# Mutations in a minibinder against a *Burkholderia territorii* protein

The target was an FAD-binding FR-type domain-containing protein from *Burkholderia territorii*.

Target sequence: MHARYEFIVRAWEALGPHIRRARLQPVGAAWPAFAAGQYLKVRGEDGRAACFSIASAPGSDTIELHIEAQAGSMTAPLLAQRHRDGLPIAVEMPFGACTLSGTRGPVLFVAGHSGFAQAKSLLDQLCIDAHASSAALLWSADADYEHANADALRRYTERLDFRYRSIRPDAPPEARSAALSEVLRQFQRDTPTGTVVVSGSRELTQAVLRHGLTVKSDMLPG

Starting binder sequence: NDDDEEFEEELIEFMEEFREKYKKKLKEVVKSGGDEETREELIDYIEDQISDAFDLYMSQNDLDSEDLENLFKSYARLILARIKALQ

Computed backbone of the complex, before any changes:
């Protein structure tokens, strides 16, 4: 079940040349309910929805979004303006079924660039849970975006049995494909009952599926 | 434009995956004798899932196209009518 809420954009920060972090605070006293891994929608004046993973776990003092601000983005200028002017934004939430519900054993997160927002929410939740699990992350990220999240990555290393690998988005396609295959085959050997959470394009999700692993993704029917 | 044609094919394929999964689920509920309220709730859920899939696909690909929106509306109407006919 989703509903419409109003938030103030409390913070608007650079995470890299083309990516921003928004920190949202509800206008009212109550925090909207969601599960780690879910996303929200911001609708423009034309009625079209922009979907953003919630990059924080439930119970945090903020709802965190990671927003790609490439040329032509309509949502990034809107949020920047609302932050500057202290005006609320309308948000619909929660959406998505790519959560830890029913997930057993170790988890491999495969994140494409800003798809890290979803992985971050889920990893934050694993750190909160009393039964800390084994987790791994393969993240396709530029150096600035990776650096901006170094505190989170360090926290996962400290709180979980955590393995991390990054690859640059501008690496040759063959190298990116080889890294993915290597990580997936190793995970399959080490944890045959594990789950892969894919936070990225439909193409990335389909590539992981071809390895015959258990996969969760918003690009798959639930 | 040419970009819209490529996205039209992908959008239909993406939505078809969602439709086929939930069509199979509805057939199982109908075959097992699920009551009308349960069937209607599932159909409403399917309609919502199709709408959410469209929003997610458009957002993932940073698309703002009236042609794709019209295609979605036509496709969704036709598919939901077929799913409702399975009752």
């Amino acid at each position: 079940m989703h509903a419409r809420y109003e938030f103030i954009v409390r913070a608007w920060e650079a995470l890299g040349p083309h990516i921003r972090r928004a920190r949202l605070q509800p206008v009212g006293a109550a925090w909207p309910a969601f599960a780690a891994g879910q996303y929200l929608k911001v609708r423009g004046e034309d009625g079209r929805a922009a979907c953003f993973s919630i990059a924080s776990a439930p119970g945090s003092d903020t709802i965190e979004l990671h927003i790609e601000a490439q040329a032509g983005s309509m949502t990034a200028p809107l949020l920047a303006q609302r932050h500057r002017d202290g005006l609320p934004i309308a948000v619909e939430m929660p959406f998505g079924a790519c959560t830890l519900s029913g997930t057993r054993g170790p988890v491999l997160f495969v994140a494409g660039h800003s798809g890290f927002a979803q992985a971050k929410s889920l990893l934050d939740q694993l750190c909160i849970d009393a039964h800390a699990s084994s987790a791994a992350l393969l993240w396709s990220a530029d150096a600035d975006y990776e650096h901006a999240n170094a505190d989170a990555l360090r926290r996962y290393t400290e709180r979980l049995d955590f393995r991390y690998r990054s690859i640059r988005p501008d690496a040759p396609p063959e190298a990116r494909s080889a890294a993915l295959s290597e990580v997936l085959r190793q995970f399959q050997r080490d944890t045959p009952t594990g789950t892969v959470v894919v936070s990225g394009s439909r193409e990335l999700t389909q590539a992981v599926l071809r390895h015959g692993l258990t996969v969760k993704s918003d690009m798959l029917p639930g | 434009n040419d970009d819209d044609e490529e996205f039209e094919e992908e959008l239909i394929e993406f939505m078809e995956e969602f439709r086929e999964k939930y069509k199979k689920k509805l057939k199982e509920v109908v075959k097992s004798g699920g009551d009308e309220e349960t069937r209607e709730e599932l159909i409403d859920y399917i309609e919502d899932q199709i709408s959410d899939a469209f929003d997610l696909y458009m957002s993932q690909n940073d698309l703002d196209s009236e042609d794709l929106e019209n295609l979605f509306k036509s496709y969704a109407r036709l598919i939901l009518a077929r799913i409702k006919a399975l009752q």

All structures and outcomes below came from computed predictions, and no affinity was measured.

## 1. Phe18→Leu and Glu69→Pro

The starting binder served as the first baseline. Its Phe18, in helix 1, rested against the target's Leu220 and Pro221, while Glu69, in helix 3, formed a salt bridge with the target's Arg48. The mutant's predicted affinity was far lower, and no reliable binding mode emerged. Leucine offers less surface than phenylalanine, and proline removes the charge and can distort a helix, so either mutation could have been responsible.

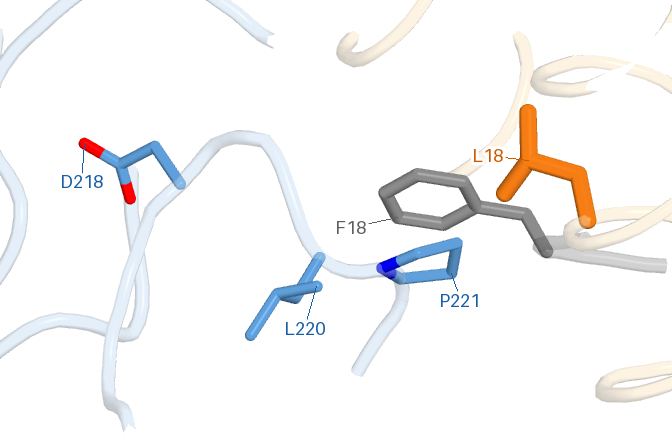
Phe18→Leu beside target Asp218, Leu220 and Pro221, with the old side chain gray, the new one orange and the target's residues blue. These views use one predicted model apiece and draw its polar contacts as dashes; only those that persist from model to model count as bonds in the text.

## 2. Lys21→Arg and Leu56→Asn

Lys21 lay against the target's Pro221 and hydrogen-bonded to its Gly222 backbone. Leu56, in helix 2, touched the target's Cys51, Asp218 and Met219. This mutant came out far behind in the prediction and could not be placed with confidence. Arginine preserved the charge, making polar asparagine on a partly hydrophobic patch the likelier culprit.

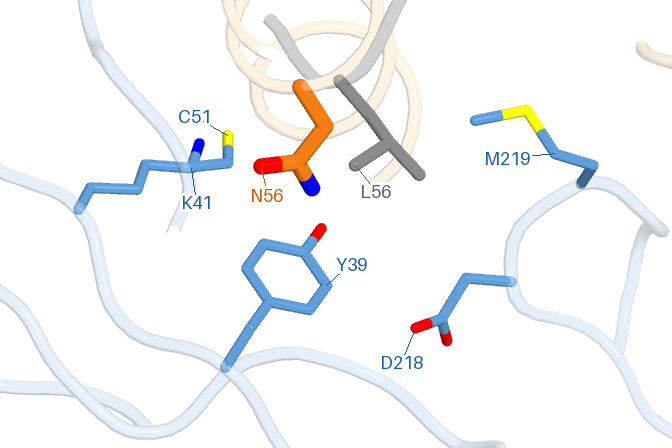
Leu56→Asn, laid onto the baseline pose, near target Tyr39, Cys51, Asp218 and Met219.

## 3. Glu17→Asp and Leu56→Ile

Glu17 paired with the target's Arg202, and Leu56 lay by its Cys51 and Met219. These conservative mutations were predicted to impair binding severely, leaving the complex uncertain. Both aspartate and β-branched isoleucine are less suited to helices than the residues they replaced, which may have mattered alongside their altered shapes.

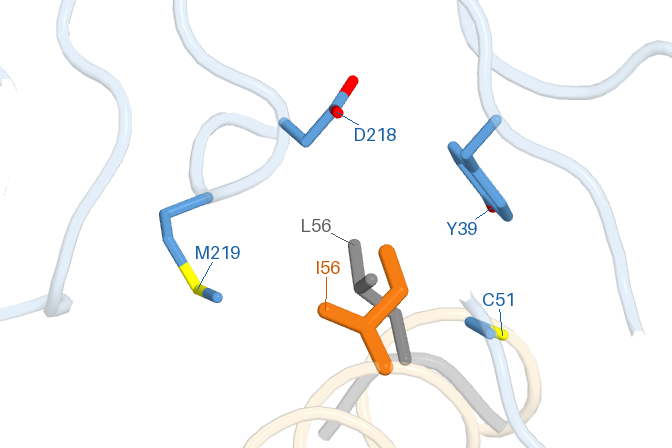
Leu56→Ile near target Tyr39, Cys51, Asp218 and Met219.

## 4. Lys21→Glu, Asp52→Glu, Ala53→Leu and Ser65→Asp

Lys21 met the target's Pro221 and Gly222, and Asp52 paired with its Lys41 while touching its Phe95. Ala53 had no steady partner, and the backbone of loop residue Ser65 hydrogen-bonded to the target's Arg48. The mutant was greatly inferior by the score. With no dependable structure, the effects of charge reversal and added bulk could not be separated.

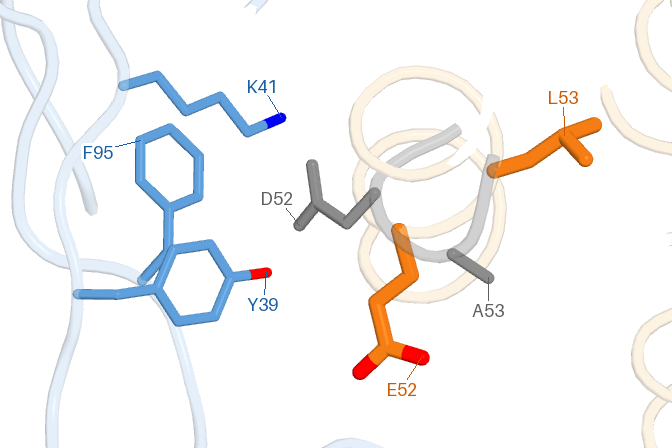
Asp52→Glu and Ala53→Leu, superimposed on the baseline pose, near target Tyr39, Lys41 and Phe95.

## 5. Phe14→Tyr, Phe18→Leu, Asp52→Asn and Glu66→Tyr

Phe14 pressed against the target's Arg202 and Met219, Phe18 against its Leu220 and Pro221, and Asp52 met its Lys41 and Phe95. Glu66 only grazed the target's Arg48. Predicted affinity was again much lower, without a credible binding mode. Altering both phenylalanines may have disrupted the hydrophobic face of helix 1, although no mutation was isolated.

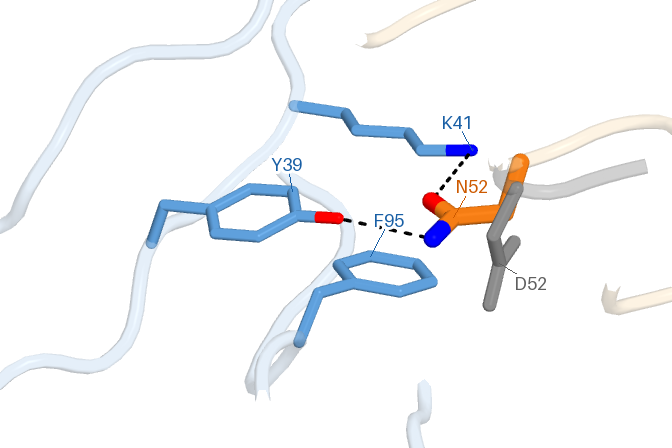
Asp52→Asn beside target Tyr39, Lys41 and Phe95.

## 6. Phe18→Gln and Tyr22→Phe

Phe18 covered the target's Leu220 and Pro221, whereas Tyr22 scarcely reached its Gly222. The pair came out well behind in the prediction, with no settled placement. Exchanging an aromatic ring for a polar amide against nonpolar residues probably cost more than removing a peripheral hydroxyl.

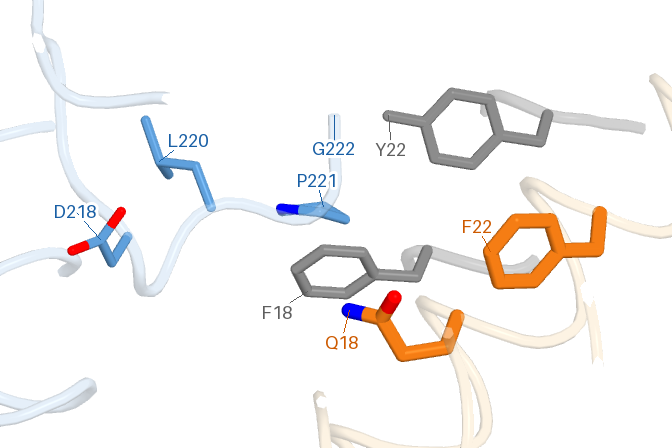
Phe18→Gln and Tyr22→Phe near target Leu220, Pro221 and Gly222.

## 7. Glu10→Asp and Leu56→Phe

Glu10, in helix 1, had no lasting target contact, and Leu56 touched the target's Cys51, Asp218 and Met219. The mutant's predicted affinity was higher, and it became the baseline.

Asp10 lay against the target's Arg202 and formed a salt bridge with it. Phe56 kept leucine's partners and also reached the target's Tyr39, while the binder's Gln60 gained a hydrogen bond to the target's Cys51 backbone. The ring plausibly filled this patch more completely, but the new ion pair may have contributed too.

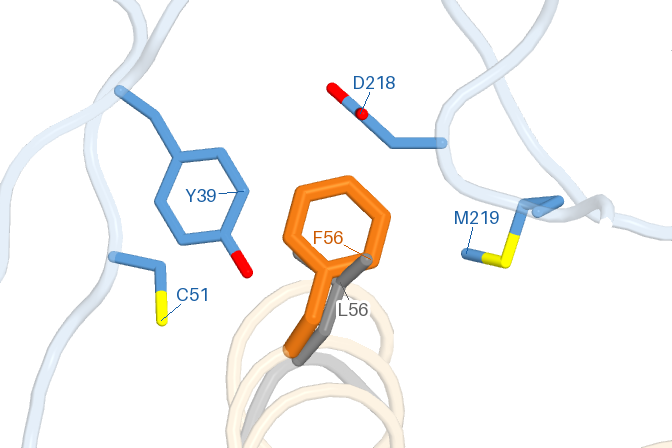
Leu56→Phe among target Tyr39, Cys51, Asp218 and Met219.

## 8. Leu26→Met and Asp64→Asn

Leu26 made no steady contact. Asp64, in the loop after helix 2, paired with the target's Arg48 but also sat near its like-charged Asp46. The mutations were predicted to improve binding, and both were carried forward.

Met26 remained off the interface, while Asn64 touched and hydrogen-bonded to the target's Arg48. The neutral amide probably relieved repulsion while preserving a polar link, though an indirect effect of Met26 could not be excluded.

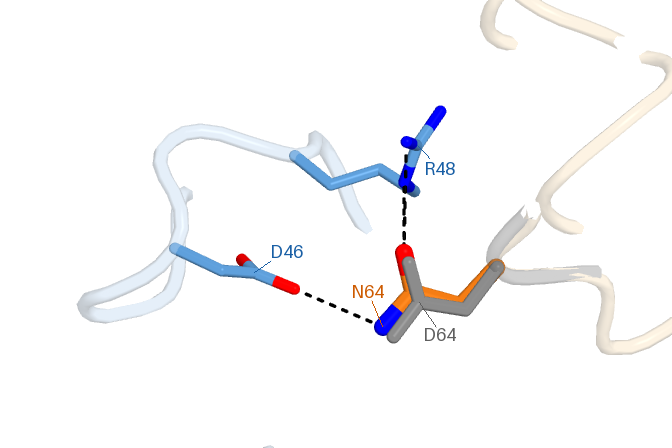
Asp64→Asn beside target Asp46 and Arg48.

## 9. Glu8→Lys, Asp48→Glu, Asp52→Asn and Glu69→Asp

The binder's Glu8 and Asp48 lacked regular partners. Asp52 paired with the target's Lys41 and touched its Phe95, and Glu69 paired with its Arg48. Superior by the score, this mutant became the baseline.

The longer Glu48 reached a hydrogen bond with the target's His2, a possible source of the gain. Asn52 hydrogen-bonded to the target's Lys41 and stayed against its Phe95, so asparagine here was unlikely to explain mutant 5 by itself. Asp69 kept the salt bridge, Lys8 made no steady contact, and Asn64 lost its packing against the target's Arg48.

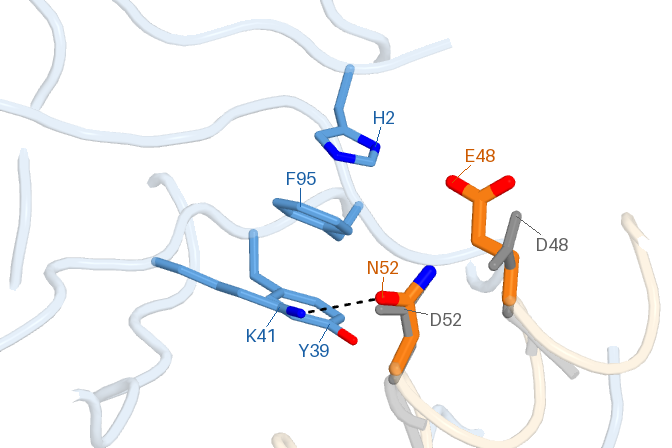
Asp52→Asn and Asp48→Glu near target His2, Lys41 and Phe95.

## 10. Phe18→Ala, Lys21→Leu, Phe56→Asn and Leu63→Trp

Phe18 and Lys21 contacted the target's Leu220–Gly222 stretch, Phe56 occupied its Tyr39–Met219 patch, and Leu63 brushed its Arg48. Predicted affinity was drastically lower, and the binder's position was unresolved. Removing two aromatic rings probably stripped away much of the hydrophobic contact.

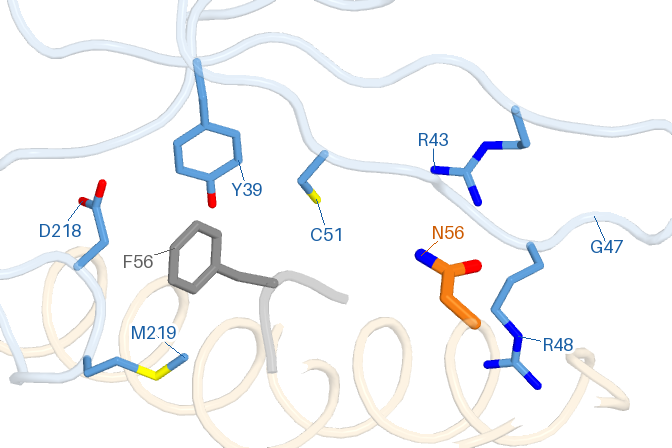
Phe56→Asn, overlaid on the baseline pose, near target Tyr39, Cys51, Asp218 and Met219.

## 11. Glu17→Val and Arg82→Lys

Glu17 now paired with the target's Arg202, hydrogen-bonded to its Gln206 and touched its Pro221. Arg82 had no steady partner. The mutant came out roughly level in the prediction, and the baseline was kept.

Val17 retained only the Pro221 contact, and Lys82 stayed off the interface. Added packing of Asp10 against the target's Arg202, and of Phe18 against its Met219, may have offset the lost polar bonds.

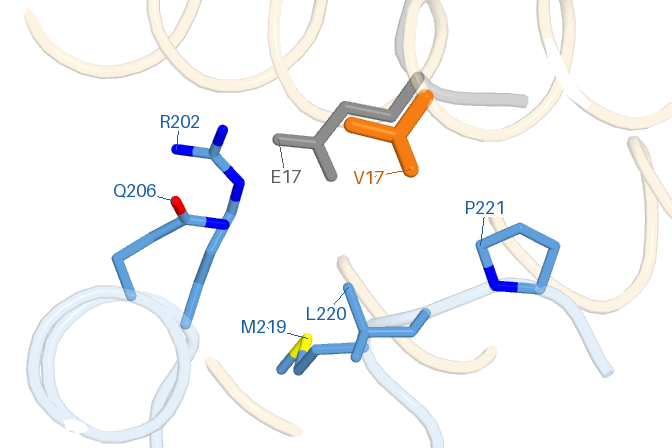
Glu17→Val near target Arg202, Gln206 and Pro221.

## 12. Asp10→Gln, Glu17→Val, Glu48→Tyr and Phe56→Ile

Asp10 and Glu17 both paired with the target's Arg202, Glu48 bonded to its His2, and Phe56 lay among its Tyr39, Cys51, Asp218 and Met219. The set was predicted to impair binding heavily and gave no trustworthy complex. Val17 had been tolerated, so suspicion fell on losing a second acid beside Arg202, the His2 bond, or the ring at position 56.

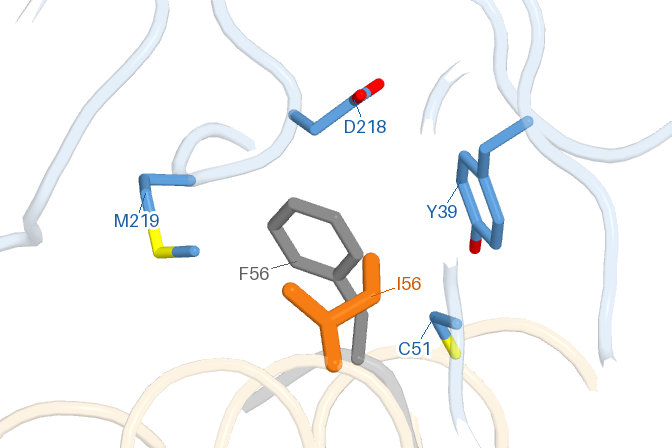
Phe56→Ile near target Tyr39, Cys51, Asp218 and Met219.

## 13. Phe14→Val and Phe54→Met

Phe14 spanned the target's Arg202 and Met219, while Phe54 made only glancing contact with its Arg48. The mutant was inferior by the score and was not retained.

Val14 still touched Arg202 but no longer Met219, and Met54 had no steady partner. Gln60 lost its bond to the target's Cys51 backbone, although Asn64 regained packing against its Arg48. Valine was probably too small to cover the methionine, but Met54 may also have disturbed the binder's fold.

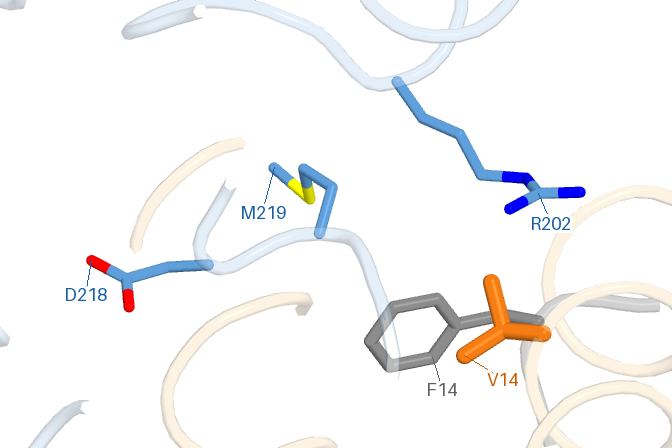
Phe14→Val beside target Arg202, Asp218 and Met219.

## 14. Glu17→Val and Lys21→Ala

Glu17 engaged the target's Arg202, Gln206 and Pro221, and Lys21 its Pro221 and Gly222 backbone. Predicted affinity was essentially unchanged, so the baseline stood.

Both new residues touched only Pro221, and Phe18 again reached the target's Met219. The polar bonds at this edge appeared dispensable while nonpolar contact persisted.

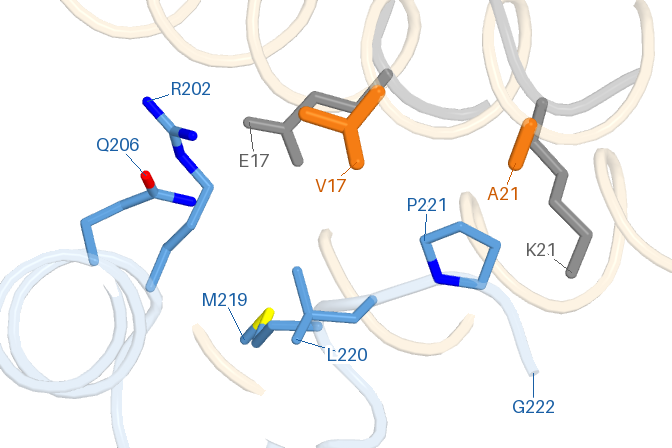
Glu17→Val and Lys21→Ala near target Arg202, Gln206, Pro221 and Gly222.

## 15. Glu17→Asp and Phe54→Tyr

Glu17 contacted the target's Arg202, Gln206 and Pro221, and Phe54 skimmed its Arg48. This mutant came out far behind in the prediction and was set aside.

Asp17 kept the salt bridge and the Pro221 contact but lost Gln206, and Tyr54 had no steady partner. Phe18 left the target's Leu220, Phe56 lost its contact with Cys51, and Gln60 lost its bond to that residue's backbone. The binder's Glu6 approached the target's like-charged Glu203, while Lys21 gained a bond to its Pro221 backbone. Because Val17 had forgone the Gln206 bond harmlessly, a broader shift in fit, from either mutation, seemed the likelier cause.

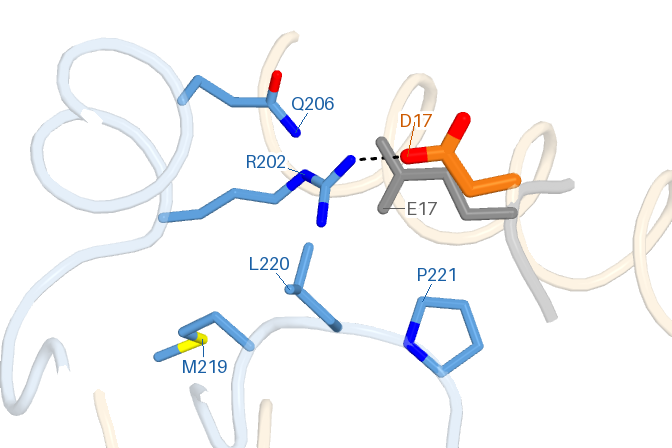
Glu17→Asp near target Arg202, Gln206 and Pro221.

## The resulting design and the target's preferences

Mutant 9 was the best design, with a confidently modelled interface and a far higher predicted affinity than the starting binder. It carried Glu8→Lys, Glu10→Asp, Leu26→Met, Asp48→Glu, Asp52→Asn, Leu56→Phe, Asp64→Asn and Glu69→Asp.

Final binder sequence: NDDDEEFKEDLIEFMEEFREKYKKKMKEVVKSGGDEETREELIDYIEEQISNAFDFYMSQNDLNSEDLDNLFKSYARLILARIKALQ

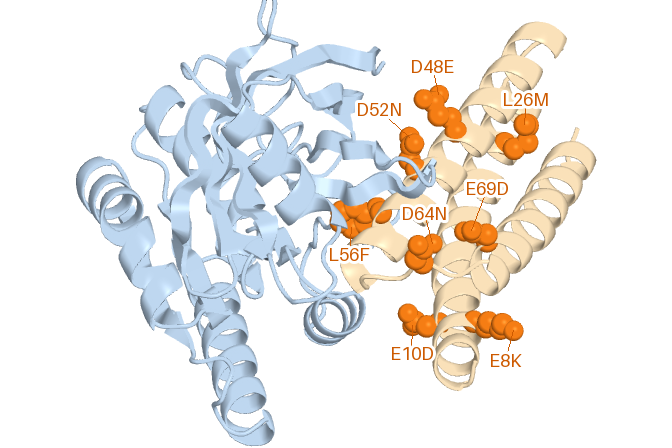
The final complex, with the target pale blue, the binder pale orange and side chains differing from the start shown as orange spheres.

The predictions favored phenylalanine at binder positions 14, 18 and 56, covering the target's Met219–Pro221 stretch and the patch by its Tyr39 and Cys51. Around these rings, the best design placed acids against target basic residues: Asp10, Glu13 and Glu17 at Arg202, Asp55 at Lys41 and Arg43, and Asp69 at Arg48. Ser59 and Gln60 hydrogen-bonded to the target's Cys51 backbone, Glu48 to its His2 and Asn52 to its Lys41. Neutral Asn64 suited the mixed charges of the target's Asp46 and Arg48, bonding to both in the final model.

Valine at binder position 17 and alanine at 21 were tolerated. The predictions disfavored smaller or more polar replacements for the three phenylalanines, aspartate at 17 and substitutions at 54, although each was tested only alongside other mutations.